Substitutions in a nanobody designed against a DUF1064 domain-containing protein

The target was a DUF1064 domain-containing protein from Sphingomonadales, possibly represented here by a single domain. The site was a surface of strands and loops, bordered by helices, with both hydrophobic and charged side chains. All structures and outcomes below were model predictions, plausible but not verified by experiment.

Target sequence: MNGHIHDSRKEARRCNDLHILQSAGAIIGLRNQPRYDFHIAGRPVRMGNGQCARVTLDFAYFEIPGERAVAEDVKGRSKLADSRDWPLRRAIFKALYPEIELREIR

Starting nanobody sequence: QVQLQESGGGLVQPGGSLRLSCIASGRTFSIYIMGWFRQVPGKERTFVSGIDWDGDTTYYVNSVKGRFTISRDRAKNTVYLQMNSLKPEDTAVYYCAAFEWQPPPKYWGQGTQVTVSS

This is the structural model for those sequences.
Amino acid sequence: MNGHIHDSRKEARRCNDLHILQSAGAIIGLRNQPRYDFHIAGRPVRMGNGQCARVTLDFAYFEIPGERAVAEDVKGRSKLADSRDWPLRRAIFKALYPEIELREIR
Amino acid sequence: QVQLQESGGGLVQPGGSLRLSCIASGRTFSIYIMGWFRQVPGKERTFVSGIDWDGDTTYYVNSVKGRFTISRDRAKNTVYLQMNSLKPEDTAVYYCAAFEWQPPPKYWGQGTQVTVSS
Repeated sequence: MNGHIHDSRKEARRCNDLHILQSAGAIIGLRNQPRYDFHIAGRPVRMGNGQCARVTLDFAYFEIPGERAVAEDVKGRSKLADSRDWPLRRAIFKALYPEIELREIR
Repeated sequence: QVQLQESGGGLVQPGGSLRLSCIASGRTFSIYIMGWFRQVPGKERTFVSGIDWDGDTTYYVNSVKGRFTISRDRAKNTVYLQMNSLKPEDTAVYYCAAFEWQPPPKYWGQGTQVTVSS
């Protein structure tokens, strides 16, 4: 319970901060819970249940100026917020989306 | 890949209006944001306005808010910038831009000159 509450509070705080930045013109295209389906050589990477392997992050946007694509994952204080698969999914994400700067927000 | 074709630039007096158009072609299904940037010679290209391709959200730099209005016609793959109350400091080359989703490359038009002068 407390870990989820703290994770939700951190996400809410970050969401508020990002909306302030967007209102000020520092970022554009703010999106919650962006989903990135994994494809290799144009083919979906499918799990045993038939679903496409993916990562869902907390926020995505473009910075102004420079128009850098950013994706954020807000880390909770509890170790239960981190999954055992995250290091692998992070590595795959970085390999498939080198143009996106992944930021892990603590 | 996406190609962008701009039109609507020109010479106008202060206080006047212009409407820029940008037609997108190619693989437009992956466009996430379309918008406008402007550049004065010798300076970096700067953001002016943008619009979510599939949503209602619009974006403006503070210096143009209230004077410029961005809109789109998805059936024509076209984005518009209505520029009202133009000022000499709005003089620049205006570039249409498209930002793709997955992977997010950026595409640029060739630019259209807007000159605000007496």

Numbering was sequential along each chain and followed no antibody scheme. Residues belong to the binder unless marked as the target's. Each candidate was made from, and compared with, the current lead, initially the starting nanobody.

(1) Tyr32 was changed to Phe, Asp52 to Trp and Phe99 to Ile. Tyr32, in CDR1, had hydrogen-bonded to the backbone of target Gly29 and lain against target Arg31 and Phe62. Asp52, in CDR2, had grazed target Gly29, while Phe99, in CDR3, had contacted target Phe62 and Glu67. The sequence containing these substitutions was predicted to bind much more loosely, with no reliable pose. The lost hydroxyl, added bulk and lost ring could each have contributed.

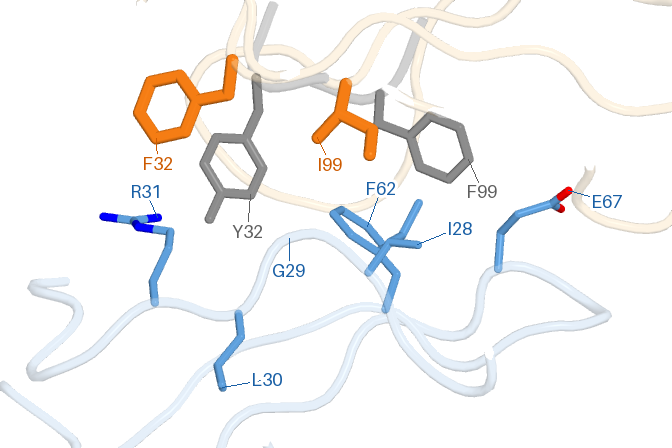
Tyr32 to Phe and Phe99 to Ile near target Gly29, Arg31, Phe62 and Glu67, with old side chains gray, new ones orange and target residues blue. Throughout, dashed lines are the polar contacts of just the one model drawn; the text follows the consensus of the predictions, so the two can differ.

(2) Three CDR3 residues were replaced: Phe99 to Val, Glu100 to Gln and Pro104 to Ser. Phe99 had met target Phe62 and Glu67, Glu100 had brushed target Phe62, and Pro104 had rested on target Phe62, Ala69, Glu99 and Ile100. Incorporating these substitutions was expected to reduce affinity sharply. The binder could not be placed with confidence, perhaps because less nonpolar surface remained to cover target Phe62.

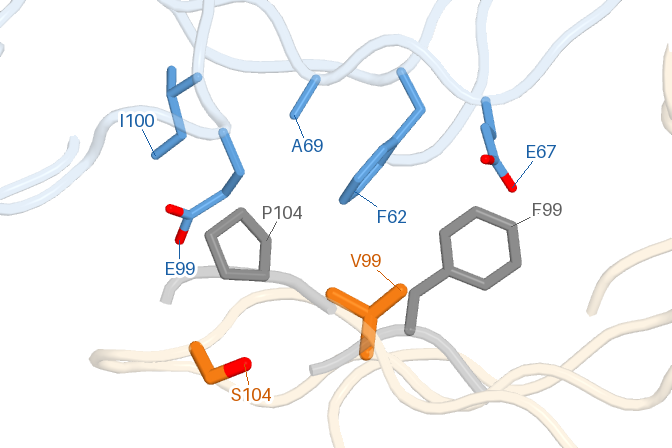
Pro104 to Ser and Phe99 to Val, with target Phe62, Glu67, Ala69, Glu99 and Ile100.

(3) Tyr59 to His altered a CDR2 residue that had packed against target Gln22 and Ile28 and hydrogen-bonded to the backbone of target Gly29. Per the model, binding moved downward relative to the current lead. His59 retained only target Gln22, and Tyr32 also lost its hydrogen bond, although Phe37, Phe99 and Trp108 gained contacts. The shorter side chain probably could not reach the target backbone.

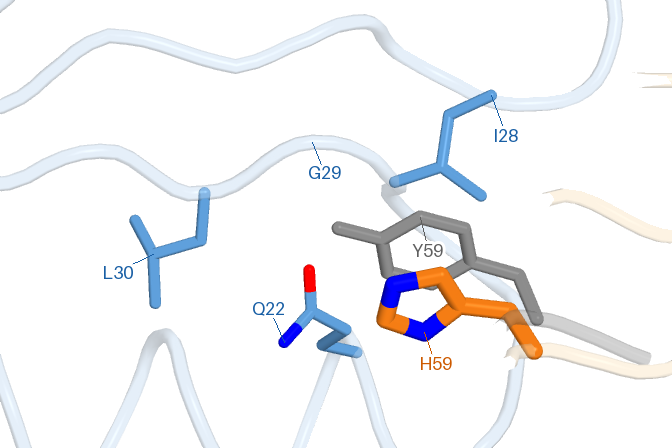
Tyr59 to His, with target Gln22, Ile28 and Gly29.

(4) This candidate combined Tyr32 to Phe, Phe99 to Ala and Glu100 to Thr. All three original residues had touched target Phe62, Glu100 only lightly; Tyr32 had also engaged target Gly29 and Arg31, and Phe99 target Glu67. The sequence was predicted to bind more loosely. Phe32 kept its packing and made a backbone hydrogen bond to target Arg31, but the bond to target Gly29 was gone. Ala99 reached only target Phe62, and Thr100 made no lasting contact. New contacts from Pro103, Pro105 and Lys106 apparently did not compensate, although a pose survived without either the hydroxyl at 32 or the ring at 99.

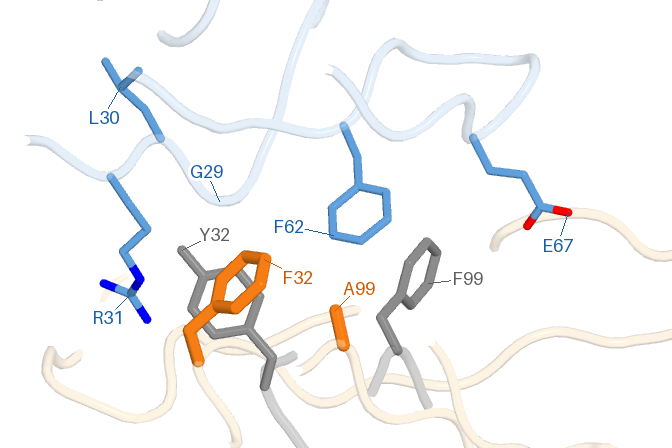
Tyr32 to Phe and Phe99 to Ala, with target Gly29, Arg31, Phe62 and Glu67.

(5) Asp56 was changed to Pro, Trp101 to Ala and Pro103 to Tyr. Asp56, in CDR2, had made no stable contact. In CDR3, Trp101 had covered target Arg31, Pro34, Tyr36 and Ala60, while Pro103 had grazed target Glu99. Incorporating the three was predicted to boost affinity, and this became the current lead. Tyr103 packed against target Tyr97 and Glu99, Ala101 only brushed target Arg31, and Pro56 stayed clear of the target. Lys106 lost its packing on target Glu67. The new aromatic contact was a plausible benefit, but no substitution was tested alone. Despite its broad footprint, the tryptophan was dispensable in this combination.

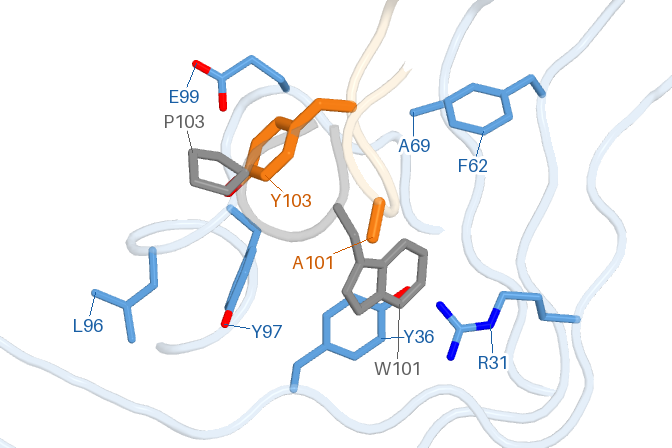
Trp101 to Ala and Pro103 to Tyr, with target Arg31, Tyr36, Tyr97 and Glu99.

(6) Pro104 to His replaced a residue that, in the current lead, sat against target Ala69. Modelled binding moved downward. The pose shifted and His104 merely skimmed target Glu99, while Pro105 came to lie on target Phe62 and Ala69. The larger, polar ring may have fitted poorly against this nonpolar surface.

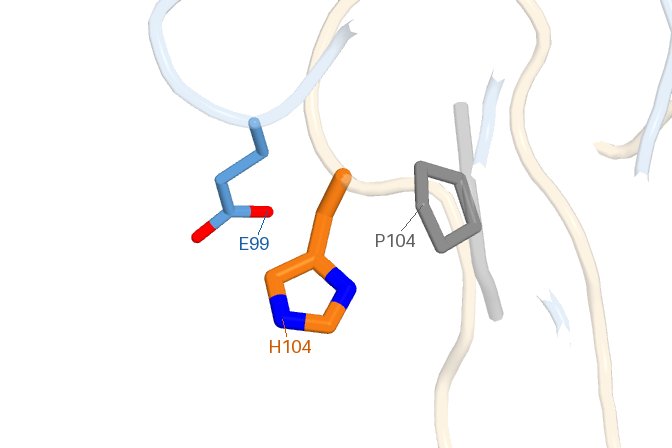
Pro104 to His near target Glu99, with the earlier binder superposed on the candidate's pose.

(7) The substitutions were Asp52 to Gln, Glu100 to Arg and Tyr103 to Lys. Asp52 and Glu100 had lightly touched target Gly29 and Phe62, respectively, and Tyr103 had lain on target Tyr97 and Glu99. The sequence containing them was predicted to bind far more loosely and had no dependable pose. Lost aromatic packing or the large shift toward positive charge might have been responsible.

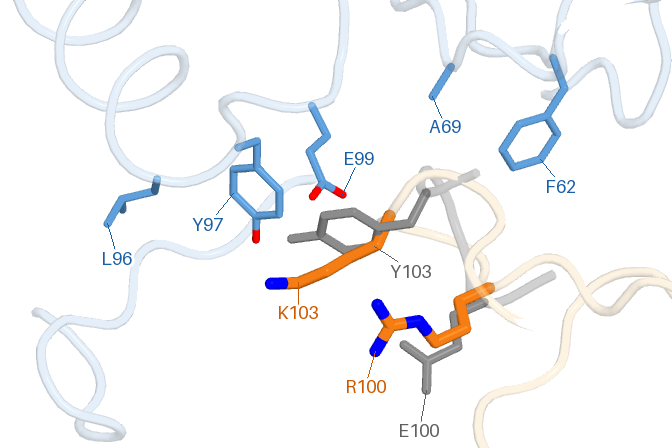
Tyr103 to Lys and Glu100 to Arg, with target Phe62, Tyr97 and Glu99.

(8) Tyr32 was changed to Leu, Ile33 to Gly and Asp52 to Phe. Tyr32 had engaged target Gly29, Arg31 and Phe62, its CDR1 neighbor Ile33 had contacted target Ile28 and Phe62, and Asp52 had grazed target Gly29. Incorporating these changes was expected to reduce affinity greatly. No convincing complex emerged. Removing both the tyrosine and the isoleucine probably stripped CDR1 of much of its grip, though a cost from Phe52 could not be excluded.

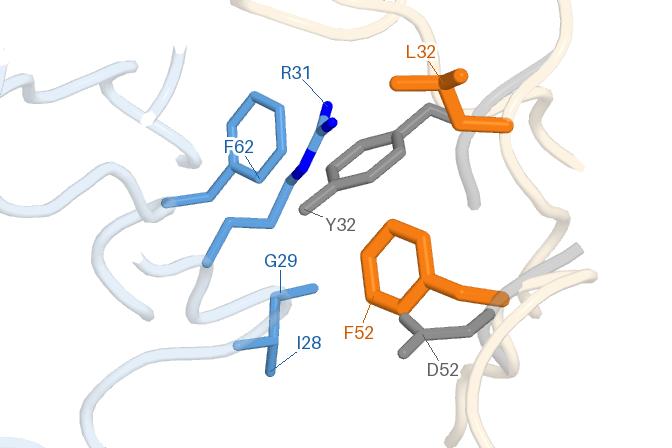
Tyr32 to Leu and Asp52 to Phe, superposed on the earlier pose, with target Ile28, Gly29, Arg31 and Phe62.

(9) Phe99 to Asn was made alone, at a position that now contacted target Ile28, Phe62 and Glu67. Per the model, binding moved steeply downward, and the pose became unreliable. Since alanine here had retained a pose in candidate 4, albeit in another background, the cause may have included burying a polar amide against hydrophobic residues as well as losing the ring.

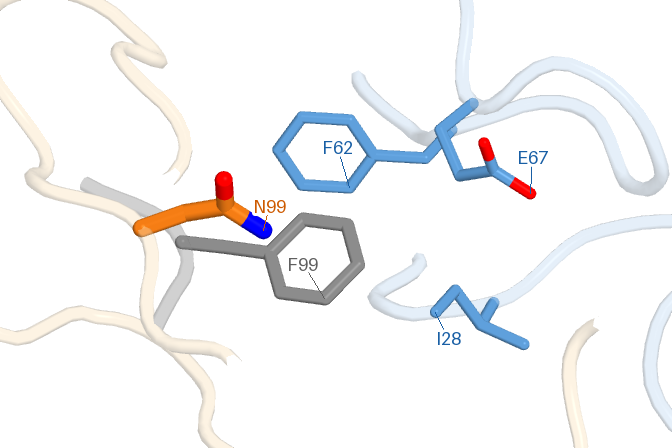
Phe99 to Asn, superposed on the earlier pose, with target Ile28, Phe62 and Glu67.

(10) This candidate carried Tyr32 to Val, Phe99 to Asp and Tyr103 to Phe. Tyr32 had met target Gly29, Arg31 and Phe62; Phe99, target Ile28, Phe62 and Glu67; and Tyr103, target Tyr97 and Glu99. The sequence was predicted to bind much more loosely, without a well-defined pose. A carboxylate beside hydrophobic residues and the acidic target Glu67 was a likely liability, so little could be concluded about the milder change at 103.

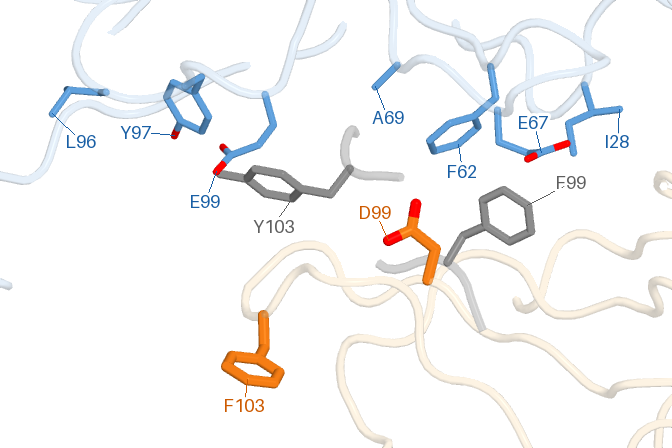
Tyr103 to Phe and Phe99 to Asp, superposed on the earlier pose, with target Ile28, Phe62, Glu67, Tyr97 and Glu99.

(11) Tyr32 to Thr exchanged the residue that had hydrogen-bonded to target Gly29 and packed against target Arg31 and Phe62. Incorporating it was predicted to reduce affinity. Thr32 lost the hydrogen bond and scarcely reached the other two residues, and the pose shifted, with Lys106 engaging target Glu67. A hydroxyl was apparently insufficient without the ring's length and surface.

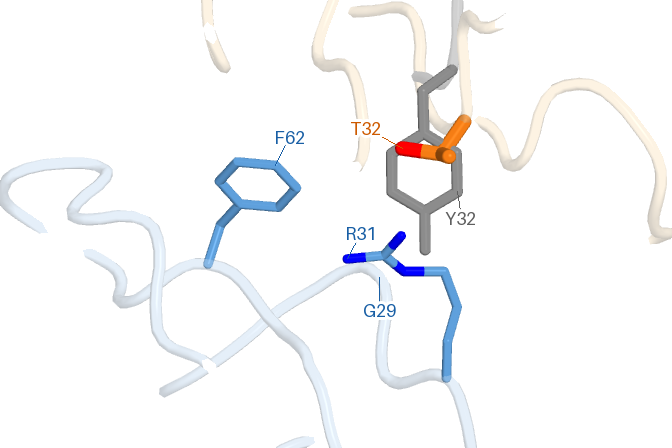
Tyr32 to Thr, with target Gly29, Arg31 and Phe62.

(12) Three consecutive CDR3 residues were replaced: Gln102 to Trp, Tyr103 to Trp and Pro104 to Trp. Gln102 had contacted target Tyr36, Tyr103 target Tyr97 and Glu99, and Pro104 target Ala69. Relative to the current lead, modelled binding moved far downward, leaving no credible pose. Three adjacent indole rings probably crowded the interface or distorted the loop.

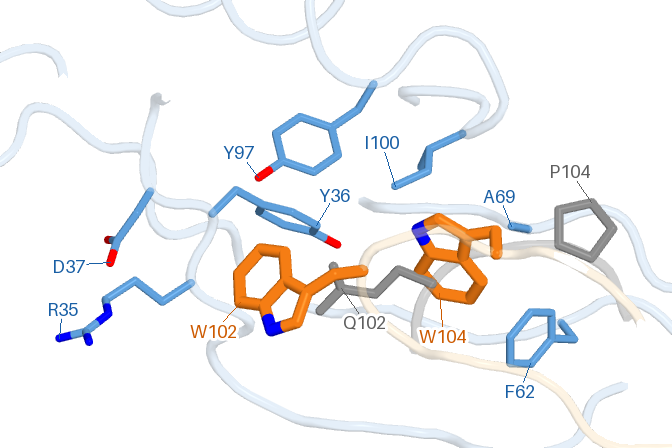
Gln102 to Trp and Pro104 to Trp, superposed on the earlier pose, with target Tyr36, Phe62, Ala69 and Tyr97.

(13) Ile33 to Arg changed a side chain that had rested on target Ile28 and Phe62. The sequence containing it was predicted to bind far more loosely, and its placement was uncertain. A long, charged side chain probably could not be accommodated against this hydrophobic pair.

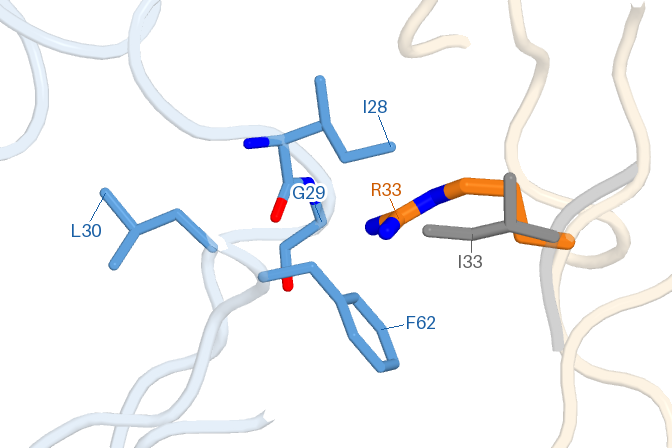
Ile33 to Arg, superposed on the earlier pose, with target Ile28, Gly29 and Phe62.

(14) Tyr59 was changed to Asp, Phe99 to Leu and Pro104 to Val. Tyr59 had contacted target Gln22, Ile28 and Gly29, hydrogen-bonding to the last. Phe99 had met target Ile28, Phe62 and Glu67, and Pro104 target Ala69. Incorporating these substitutions was expected to reduce affinity severely, and no trustworthy pose was found. Aspartate, shorter still than the histidine tried earlier, seemed ill suited to position 59, although the CDR3 changes may have shared the cost.

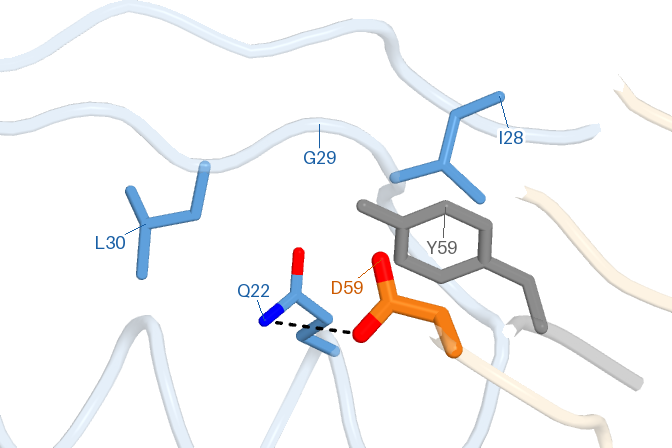
Tyr59 to Asp, with target Gln22, Ile28 and Gly29.

(15) The substitutions were Tyr59 to Pro, Phe99 to His and Pro105 to Gly. Tyr59 had engaged target Gln22, Ile28 and Gly29, Phe99 had covered target Ile28, Phe62 and Glu67, and Pro105, in CDR3, had also touched target Glu67. Per the model, binding moved sharply downward, with no settled pose. Proline could not supply the tyrosine's hydrogen bond and may have disturbed the local backbone, while histidine added polarity at a largely hydrophobic contact.

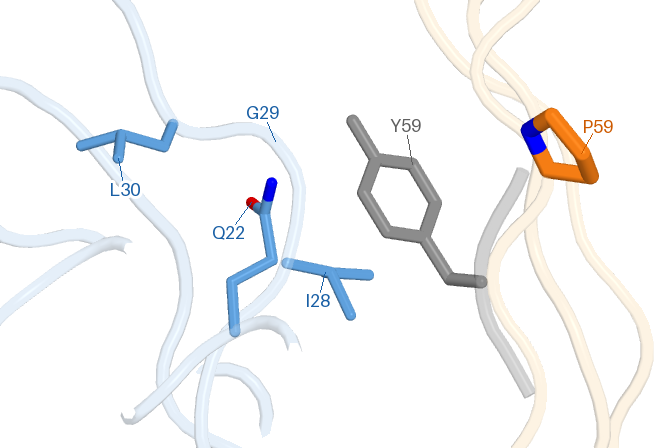
Tyr59 to Pro, superposed on the earlier pose, with target Gln22, Ile28 and Gly29.

(16) Pro105 to Arg was made alone, replacing the proline that had lain against target Glu67. The sequence containing it was predicted to bind more tightly and became the current lead. Arg105 made no persistent contact, so its direct interactions did not explain the gain. Elsewhere, Ala101 formed a backbone hydrogen bond to target Arg31 and Pro104 gained packing on target Phe62 and Ile100, while Tyr59 lost its packing on target Gly29. Removing a proline may have let CDR3 settle more favorably.

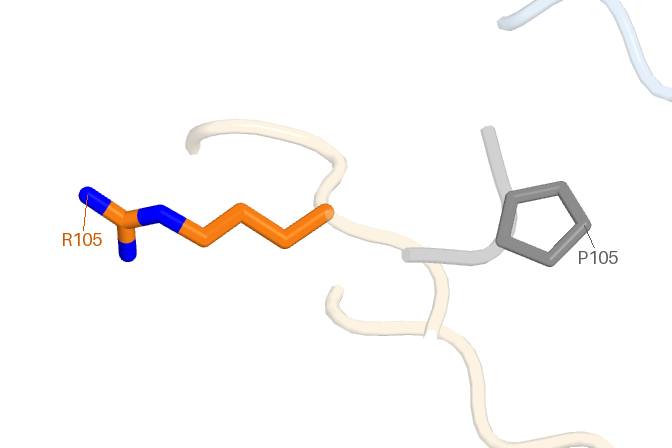
Pro105 to Arg, with the earlier binder superposed on the candidate's pose and no target residue near enough to be drawn.

(17) Pro104 to Gly removed a ring that now contacted target Phe62, Ala69, Glu99 and Ile100. Incorporating it was predicted to boost affinity, and it was carried forward. Gly104 only grazed those residues, but Arg105 formed a salt bridge with target Glu99. Gln102 hydrogen-bonded to target Tyr97, giving up its contacts with target Arg35 and Tyr36. Unlike the bulkier histidine, glycine probably gave the loop the room and flexibility to position its neighbors.

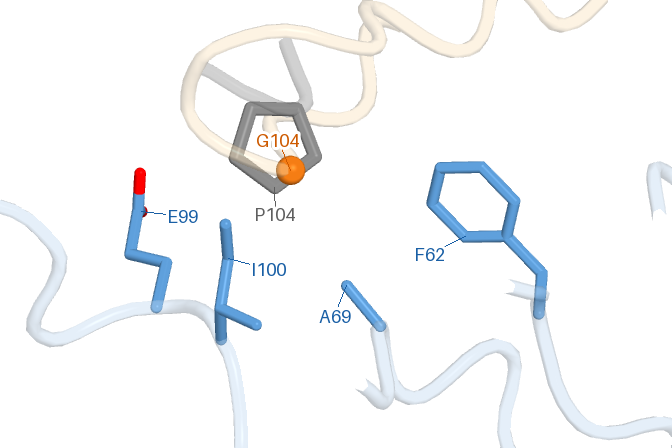
Pro104 to Gly, with target Phe62, Ala69, Glu99 and Ile100.

Candidate 17 was the best design overall, combining Asp56 to Pro, Trp101 to Ala, Pro103 to Tyr, Pro104 to Gly and Pro105 to Arg. Its interface was modelled with confidence, and it was predicted to bind far better than the starting nanobody.

Final nanobody sequence: QVQLQESGGGLVQPGGSLRLSCIASGRTFSIYIMGWFRQVPGKERTFVSGIDWDGPTTYYVNSVKGRFTISRDRAKNTVYLQMNSLKPEDTAVYYCAAFEAQYGRKYWGQGTQVTVSS

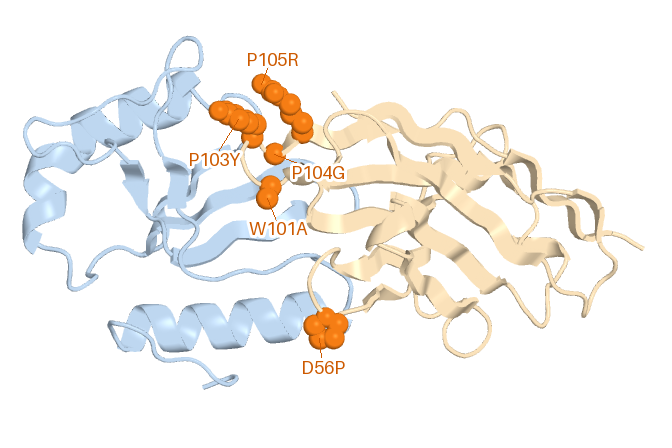
The final complex, with the target pale blue, the binder pale orange and side chains differing from the start shown as orange spheres.

The predictions favored a binder that covered the hydrophobic surface around target Ile28 and Phe62 and hydrogen-bonded to the backbone of target Gly29. This called for tyrosines at 32 and 59, with their reach and hydroxyl groups, and for nonpolar side chains at 33 and 99, namely isoleucine and phenylalanine. Framework Phe47 contacted target Ile28 and Ile64, and Phe37 and Lys106 engaged target Glu67, though none of these three was varied.

In CDR3, the favored arrangement placed Gln102 and an aromatic Tyr103 against target Tyr97, with a flexible Gly104 preceding an Arg105 that paired with target Glu99. The support for Ala101 and Tyr103 was joint, and shared with Pro56. The predictions argued against shortening either anchoring tyrosine, introducing charge at 33 or polarity at 99, and adding bulk at 104.